# An antibody Fv against a low-complexity protein from Microcystis

A loop tyrosine, contacted by both antibody chains, lies at the centre of this site on the target, a low-complexity protein from Microcystis. All structures and outcomes here are computed predictions, untested by experiment.

Target sequence, possibly a single domain: MSSVTRQQLESAINNGLKIGLNGENLQGLDLSGLNLSEFDFSYANLESVNFRGANLSKAILWSVQAAKANFSQANLSGANLGTANLSQCNLSGAILRQASLLGTNLQQADLSSADLRLANLQNTILTDIIYNVQTQWPDGFRFLR

Starting antibody: VH: EVQLVESGGGLIQPGGSLRLSCAASGLTISTSIMHWVRQAPGKGLEWVSVLFGSGRTRYADSVKGRFTISRNNSKNTLYLQMNSLRAEDTAIYYCARQSYPAMDSWGQGTLVTVSS VL: DIQMTQSPSSVSASVGDRVTITCRASQGIKEGLAWYQQKPGKAPQLLIYAASTLHSGVPPRFSGSGSGTDFTLTITSLQPEDFASYYCQQLVSKKPFTFGGGTKVEIK

A model of the two together, with the target as the first chain:
């Protein structure tokens, strides 16, 4: 089984190459600021990964295990987060426009100042989330407090 | 256009070995989630194994320890090495590509018959 | 392992009939369910993913519904080309990616 480091991933990105990350164990890695647009992370272990400020637009994050990951200021526009575990993650200031969060677990996540306009929140678990007046919800969203 | 073509099926005696191949075009196996799925005659679909783009693998309990999924990235080809074959392994074996969240591309299948 | 229980195992129907097939997961799988159609002698083909989303090119007479553990595939006006076997599959747990036992839809 191959092991991926930040340096290997940066090298692949700089050379215009996508490497296979679905099913990978990336737990605890610092991937902050990287351009990971359209990468496929399906089924990966992303627990406690640092994605601060990363570009994850249109990334596939189907069924990832990403508890306690840091997505603060990340661009997740158009990403597929269906059935993912994002419990206790930091999504503060993240852009989730048009993202799919179908059945996603966001229990105890920090959504302060996140942009969720046009996101699919069907069956999303939102118990005990942190949010603020800057958090932008999809049209018609009703949060029961 | 995605195409998956299996080969290597045939008749083998119990205890024997066989290697199946799945040649892919229109997709890149090294970054794809690739599966083997089998179907015994007259029966339903049974998941066998997965190879993730990362190189990590999983197996059904019924084949664990006897079957090995692998790939050759330069040939864009998926393999299933089947050892210690049993009569209950008789099936059509399909390769399939998973494009989240479903197996959206399937090969035609190759028949493996295990009998004396 | 997540068991997928599909019913009925077969159904006899006429062209124009409404057909309903159910699939039950032994554990919650959220929306992580797909439906496949398989005609005799052919490989399976994807119909529906994420429980209710039609795959490209699938006629609108097919629909999927459900979440969690209980899922339904409905064909609202059965056509001659719909006589086939149908399978559900969970795609949430990667250990294993379990199929239902199948439902054969036969001409009456």
């Amino acid at each position: 089984m191959s092991s991926v480091t930040r340096q290997q991933l940066e090298s692949a990105i700089n050379n215009g190459l996508k490497i296979g990350l679905n099913g990978e164990n990336l737990q605890g890695l610092d991937l902050s600021g990287l351009n990971l647009s359209e990468f496929d992370f399906s089924y990966a272990n992303l627990e406690s990964v640092n994605f601060r400020g990363a570009n994850l637009s249109k990334a596939i994050l189907w069924s990832v295990q990403a508890a306690k990951a840091n997505f603060s200021q990340a661009n997740l526009s158009g990403a597929n987060l269906g059935t993912a575990n994002l419990s206790q993650c930091n999504l503060s200031g993240a852009i989730l426009r048009q993202a799919s969060l179908l059945g996603t677990n966001l229990q105890q996540a920090d959504l302060s100042s996140a942009d969720l306009r046009l996101a699919n929140l069907q069956n999303t678990i939102l118990t005990d989330i942190i949010y603020n007046v800057q958090t932008q919800w999809p049209d018609g969203f009703r949060f029961l407090r | 256009e995605v195409q998956l073509v299996e080969s290597g099926g045939g008749l083998i005696q119990p205890g024997g070995s066989l290697r199946l191949s799945c040649a892919a075009s229109g997709l890149t196996i090294s970054t794809s989630i690739m599966h083997w799925v089998r179907q015994a005659p007259g029966k339903g679909l049974e998941w066998v194994s997965v190879l993730f783009g990362s190189g990590r693998t999983r197996y059904a309990d019924s084949v664990k320890g006897r079957f090995t999924i692998s790939r050759n990235n330069s040939k864009n080809t998926l393999y299933l090495q089947m050892n210690s074959l049993r009569a209950e392994d008789t099936a059509i074996y399909y390769c399939a590509r998973q494009s989240y969240p479903a197996m959206d591309s399937w090969g035609q299948g190759t028949l493996v018959t295990v009998s004396s | 392992d997540i068991q997928m229980t599909q019913s009925p195992s077969s159904v006899s129907a006429s062209v124009g009939d409404r057909v309903t097939i159910t699939c039950r997961a032994s554990q919650g799988i959220k929306e992580g369910l797909a439906w496949y159609q398989q005609k005799p002698g052919k490989a399976p083909q994807l119909l529906i993913y994420a429980a209710s989303t039609l795959h490209s090119g699938v006629p609108p007479r097919f629909s999927g519904s459900g979440s969690g553990t209980d899922f339904t595939l409905t064909i609202t006006s059965l056509q001659p080309e719909d006589f086939a076997s149908y399978y559900c599959q969970q795609l949430v747990s990667k250990k294993p990616f379990t199929f239902g036992g199948g439902t054969k839809v036969e001409i009456k």

Numbering is sequential along each chain. Antibody residues are labelled heavy-chain or light-chain.

Initially, heavy-chain CDR1 and CDR2 meet target Asn22 through Glu24, both chains surround target Tyr43 and Trp62, and light-chain CDR1 reaches target Thr83, Leu102 and Asn123. Each step modifies the template, meaning the best design so far. Substitutions carry forward only where stated.

## Light-chain CDR1 and target Asn123

Step 1 changes light-chain Glu31 to Gln, and the predicted verdict is stabilizing for binding. Either side chain rests against target Leu102 and hydrogen-bonds to Asn123, so a neutral amide may simply suit this uncharged patch better than a carboxylate. Elsewhere, heavy-chain Ser54 gains a backbone hydrogen bond with target Gly20. This variant becomes the template.

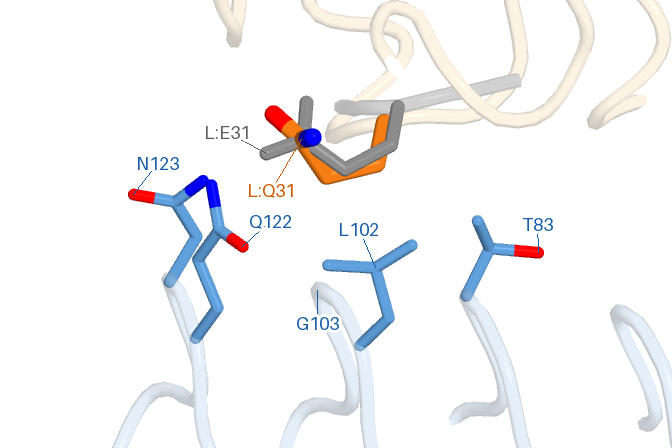
Light-chain Glu31 (gray) to Gln (orange), with target Leu102 and Asn123 among the blue residues. The close-ups each come from a single predicted structure, whose polar contacts are dashed; some don't hold up in repeat predictions, and the text doesn't count them.

## The loops around target Asn22, Glu24 and Tyr43

In step 2, heavy-chain Arg56 to Lys makes the antibody far inferior to the template in predicted binding. The arginine lies against target Glu24 and forms a salt bridge with it. Lysine keeps the charge with less reach, but the variant cannot be placed reliably, leaving the cause uncertain.

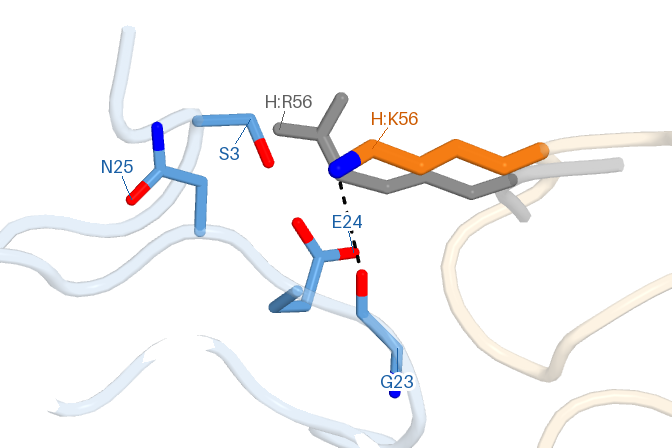
Heavy-chain Arg56 to Lys, with target Glu24 and Asn25.

For step 3, heavy-chain Gln98 to Trp with light-chain Ala50 to Phe, the model indicates severely impaired binding. The glutamine hydrogen-bonds to target Tyr43 and packs against it, while the alanine grazes target Leu102. No dependable pose emerges. Either larger ring might crowd the interface.

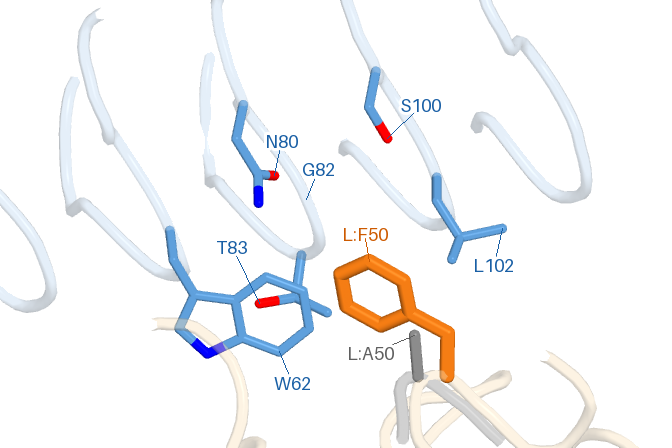
Light-chain Ala50 to Phe, overlaid on the earlier pose, with target Trp62 and Leu102.

In step 4, heavy-chain Gly53 to Arg is predicted to be very harmful to binding. The glycine backbone hydrogen-bonds to target Asn22, whereas the variant's placement is uncertain. This close approach of CDR2 probably leaves little room for a long side chain.

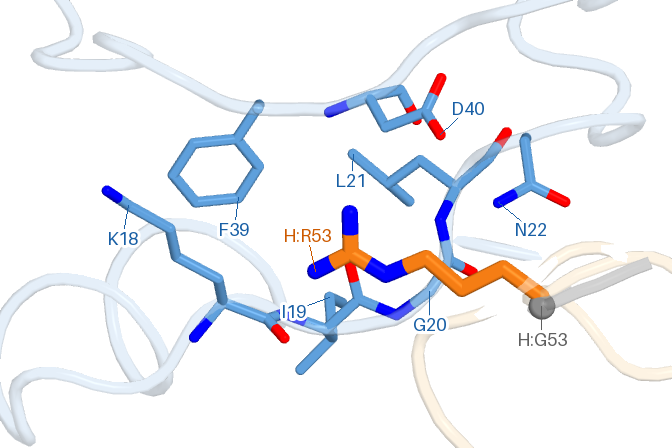
Heavy-chain Gly53 to Arg, overlaid on the earlier pose, with target Gly20, Asn22 and Asp40.

According to the prediction for step 5, the light-chain Lys94 to Tyr variant binds far worse than the template. The CDR3 lysine has no persistent contact in this template. Tyrosine packs against target Tyr43, while heavy-chain Ser54 loses its backbone bond to target Gly20. The added ring may disturb how the antibody sits.

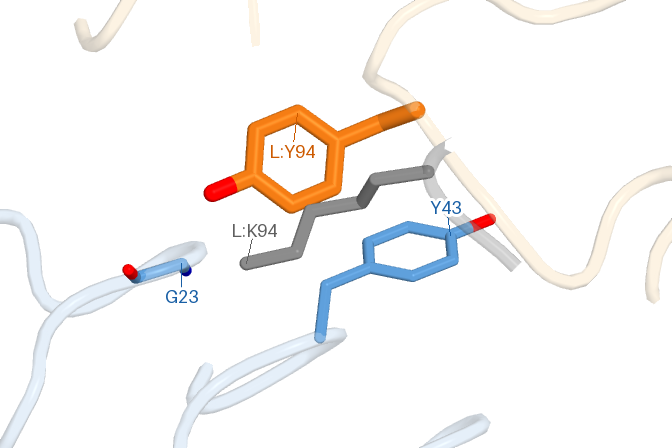
Light-chain Lys94 to Tyr, with target Gly23 and Tyr43.

Step 6, heavy-chain Ile33 to Leu, moves predicted binding in no clear direction. Both isomers pack against target Asn22 and Tyr43, suggesting that this CDR1 position accepts either aliphatic shape. The template keeps isoleucine.

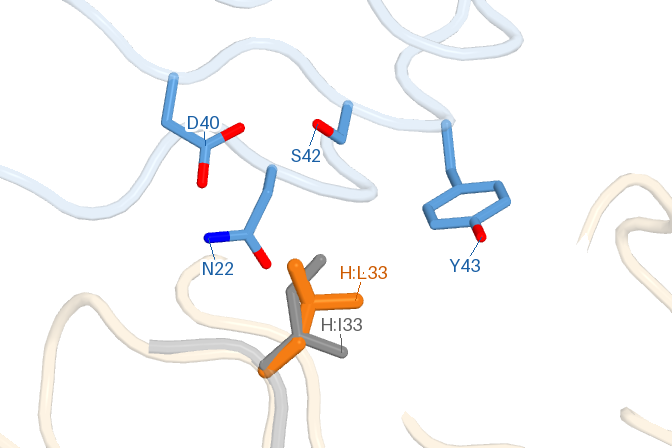
Heavy-chain Ile33 to Leu, with target Asn22 and Tyr43.

Step 7 combines heavy-chain Gln98 to Asp with light-chain Leu91 to Asn, and the computed verdict is destabilizing for binding. The glutamine hydrogen-bonds to target Tyr43, and the leucine backbone to target Tyr43 and Trp62. Both replacements make only glancing contact. Loss of these central bonds plausibly explains the decline, although the substitutions cannot be judged separately.

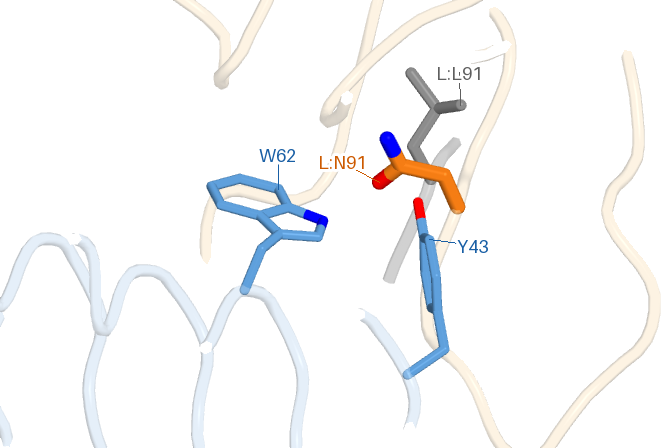
Light-chain Leu91 to Asn, with target Tyr43 and Trp62.

In step 8, heavy-chain Phe52 to Thr with light-chain Ala50 to Trp leaves expected binding far inferior to the template's. The phenylalanine covers target Asn22, Gly23 and Tyr43, and the variant has no trustworthy pose. Threonine may cover too little, or tryptophan may crowd target Leu102, which alanine only brushes.

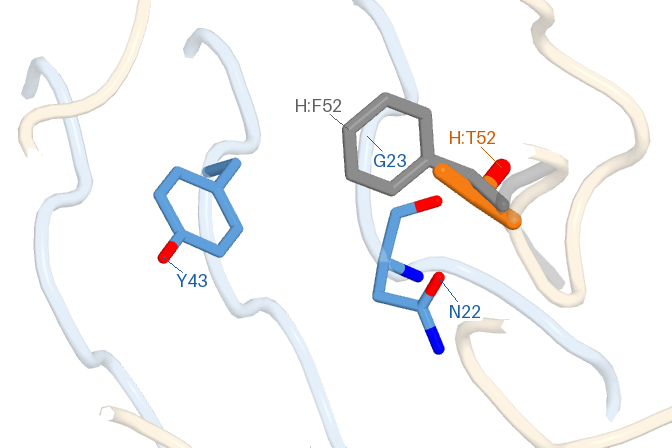
Heavy-chain Phe52 to Thr, overlaid on the earlier pose, with target Asn22, Gly23 and Tyr43.

For step 9, heavy-chain Ser54 to Gly, the model gives impaired binding. Serine pairs its backbone with those of target Gly20 and Asn22, bonds through its hydroxyl to the Asn22 backbone, and lies against Glu24. Glycine retains only the bond to target Gly20, suggesting that the hydroxyl helps secure this loop.

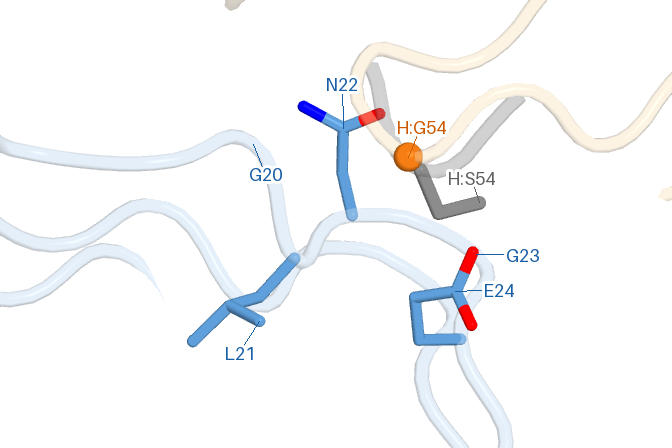
Heavy-chain Ser54 to Gly, with target Gly20, Asn22 and Glu24.

In step 10, heavy-chain Ser54 to Glu is very harmful to modelled binding. No reliable pose shows what replaces the serine's hydrogen bonds. Glutamate cannot donate a bond as the hydroxyl does, and its charge may repel target Glu24.

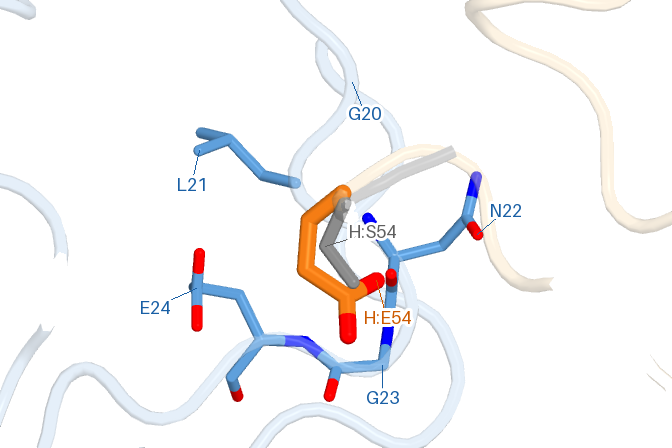
Heavy-chain Ser54 to Glu, overlaid on the earlier pose, with target Asn22 and Glu24.

## The flanks at target Thr83 and Gly20

According to the prediction for step 11, the light-chain Val92 to Tyr variant binds better than the template. Valine here only skims target Tyr43 and Ser63. Tyrosine packs against target Thr83 and makes a backbone hydrogen bond to Ser63, although heavy-chain Gln98 loses its packing on target Tyr43. Valine has the same Ser63 and Thr83 contacts in the starting design, so the larger ring may steady an existing arrangement. This variant becomes the template.

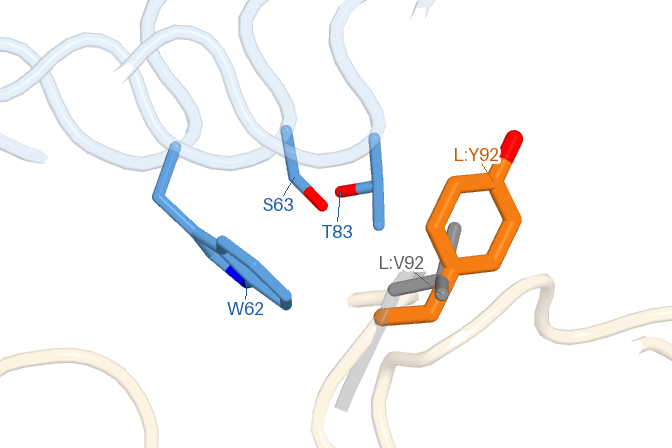
Light-chain Val92 to Tyr, with target Trp62, Ser63 and Thr83.

Step 12, light-chain Lys30 to Gln with light-chain Lys94 to Asp, sends predicted binding sharply downward. Light-chain position 30 loses its packing on target Thr83 and its bond to the Gly103 backbone. Light-chain Lys94 bonds to the target Tyr43 backbone in this template, whereas aspartate keeps only the packing. Heavy-chain Thr31 and Ser54 also lose backbone bonds to target Asn22, and heavy-chain Ile33 leaves target Tyr43. The loosening spans the interface and cannot be assigned to either substitution.

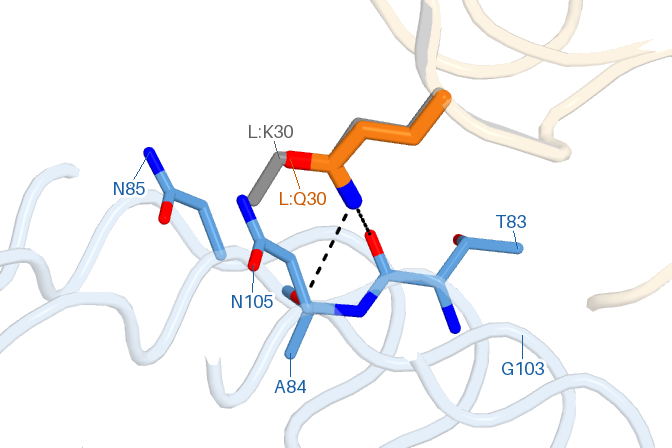
Light-chain Lys30 to Gln, with the earlier antibody overlaid on the new pose beside target Thr83 and Gly103.

Step 13 pairs heavy-chain Ser30 to Gly with heavy-chain Ser54 to Val, and the predicted verdict is strongly destabilizing. The first substitution removes a faint contact with target Gly20. Valine still touches target Glu24 and has a backbone bond to Gly20, but lacks the serine's bonds to Asn22. Light-chain Lys94 also loses its bond to target Tyr43. A useful hydroxyl at heavy-chain position 54 again fits, though the glycine may contribute.

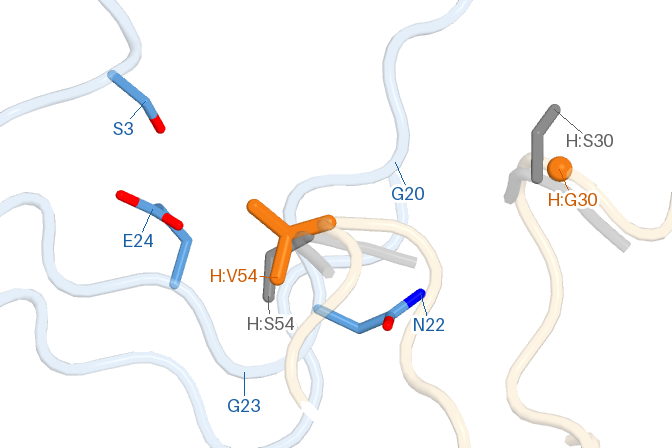
Heavy-chain Ser30 to Gly and Ser54 to Val, with target Gly20, Asn22 and Glu24.

In step 14, light-chain Gly32 to Pro makes computed binding far inferior to the template's. Glycine lightly touches target Trp62 and Thr83. Proline packs against Thr83, but light-chain Lys30 loses that contact, and light-chain Leu91 and Tyr92 lose backbone bonds to target Trp62 and Ser63, respectively. The rigid ring probably displaces its neighbours.

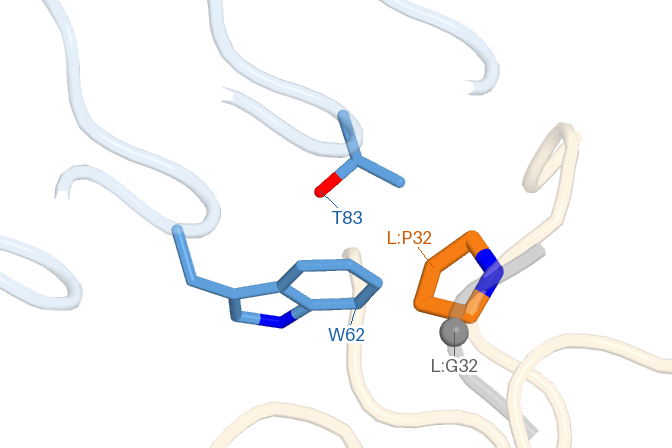
Light-chain Gly32 to Pro, with target Trp62 and Thr83.

## The loops facing target Tyr43 and Gly103

For step 15, heavy-chain Ser99 to Arg with light-chain Lys94 to Asp, the model shows essentially unaltered binding. Neither serine nor arginine engages the target steadily. Aspartate keeps the packing on target Tyr43 but loses the bond to its backbone. Heavy-chain Arg56 also loses its packing and salt bridge with target Glu24, so that bridge alone is unlikely to explain step 2. The template is unchanged.

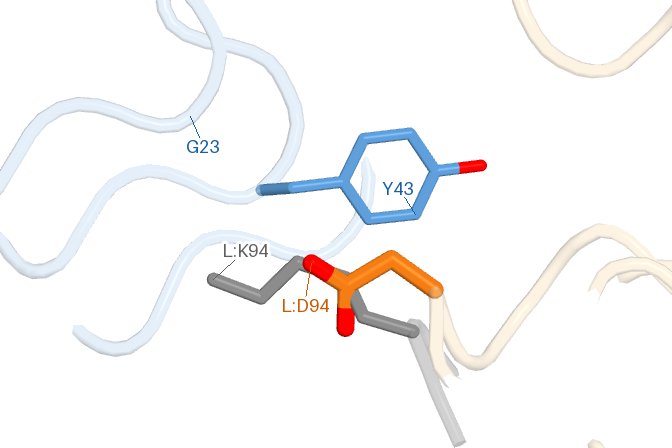
Light-chain Lys94 to Asp, with target Gly23 and Tyr43.

In step 16, light-chain Lys30 to Gln with light-chain Pro96 to Gly is predicted to benefit binding. Glutamine preserves the lysine's packing on target Thr83 and its bond to the Gly103 backbone, while neither proline nor glycine makes lasting contact. The contacts do not explain the gain. Glycine might relax CDR3, but neither substitution is tested alone. Both enter the template.

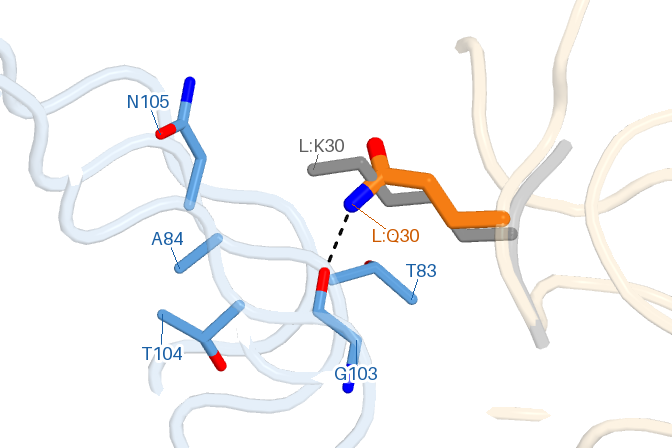
Light-chain Lys30 to Gln, with target Thr83 and Gly103.

According to the prediction for step 17, the variant with heavy-chain Ile33 to Tyr and heavy-chain Gly53 to Ser binds far worse than the template. Tyrosine trades the isoleucine's packing on target Asn22 and Tyr43 for packing and hydrogen bonds at Asp40 and Ser42. Serine loses the glycine's backbone bond to target Asn22 and only grazes Asp40. The antibody shifts, gaining contacts such as light-chain Ala50 on target Leu102, while heavy-chain Thr31, Phe52 and Ser54 lose contacts with target Asn22, Gly23 and Gly20, respectively. Added bulk probably pushes the heavy chain out of register.

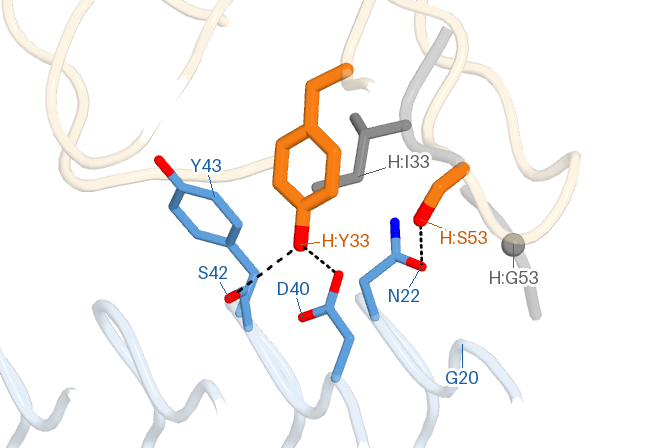
Heavy-chain Ile33 to Tyr and Gly53 to Ser, with target Asn22, Asp40, Ser42 and Tyr43.

## The whole interface

The best design comes from step 16 and carries light-chain Lys30 to Gln, Glu31 to Gln, Val92 to Tyr and Pro96 to Gly. Its predicted binding is far better than the starting antibody's, and its interface is modelled with confidence.

Final antibody: VH: EVQLVESGGGLIQPGGSLRLSCAASGLTISTSIMHWVRQAPGKGLEWVSVLFGSGRTRYADSVKGRFTISRNNSKNTLYLQMNSLRAEDTAIYYCARQSYPAMDSWGQGTLVTVSS VL: DIQMTQSPSSVSASVGDRVTITCRASQGIQQGLAWYQQKPGKAPQLLIYAASTLHSGVPPRFSGSGSGTDFTLTITSLQPEDFASYYCQQLYSKKGFTFGGGTKVEIK

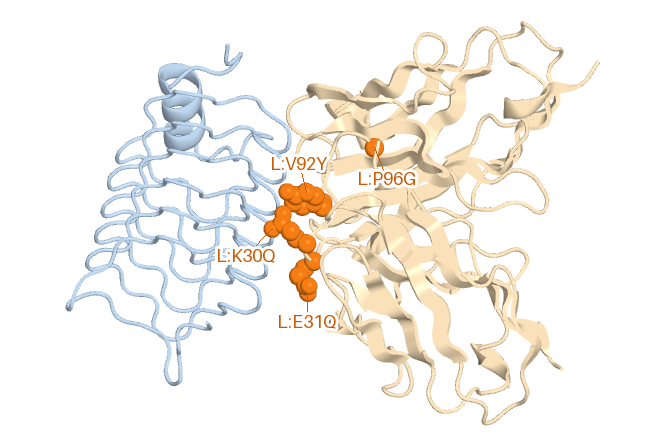
The final complex, with the target pale blue, the antibody pale orange and side chains differing from the start as orange spheres.

Along target Gly20 through Glu24, the predictions favor keeping heavy-chain CDR2 intact: aromatic Phe52, compact Gly53, hydroxyl-bearing Ser54 and Arg56. Around target Tyr43 and Trp62, they favor isoleucine or leucine at heavy-chain position 33, with hydrogen bonds from heavy-chain Gln98 and the light-chain Leu91 backbone. Heavy-chain Thr31, Tyr100 and Pro101 and light-chain Phe97 also carry the interface, but are never varied.

Near target Thr83, Leu102 and Asn123, the predictions favor neutral light-chain Gln31 and aromatic light-chain Tyr92, with light-chain Gln30 and Gly96 supported only as a pair. They disfavor replacing heavy-chain Ser54, proline at light-chain position 32 and tyrosine at light-chain position 94. Paired substitutions also caution against large rings at heavy-chain positions 33 and 98 and light-chain position 50. New packing tends to fare poorly when it comes at the cost of existing backbone hydrogen bonds.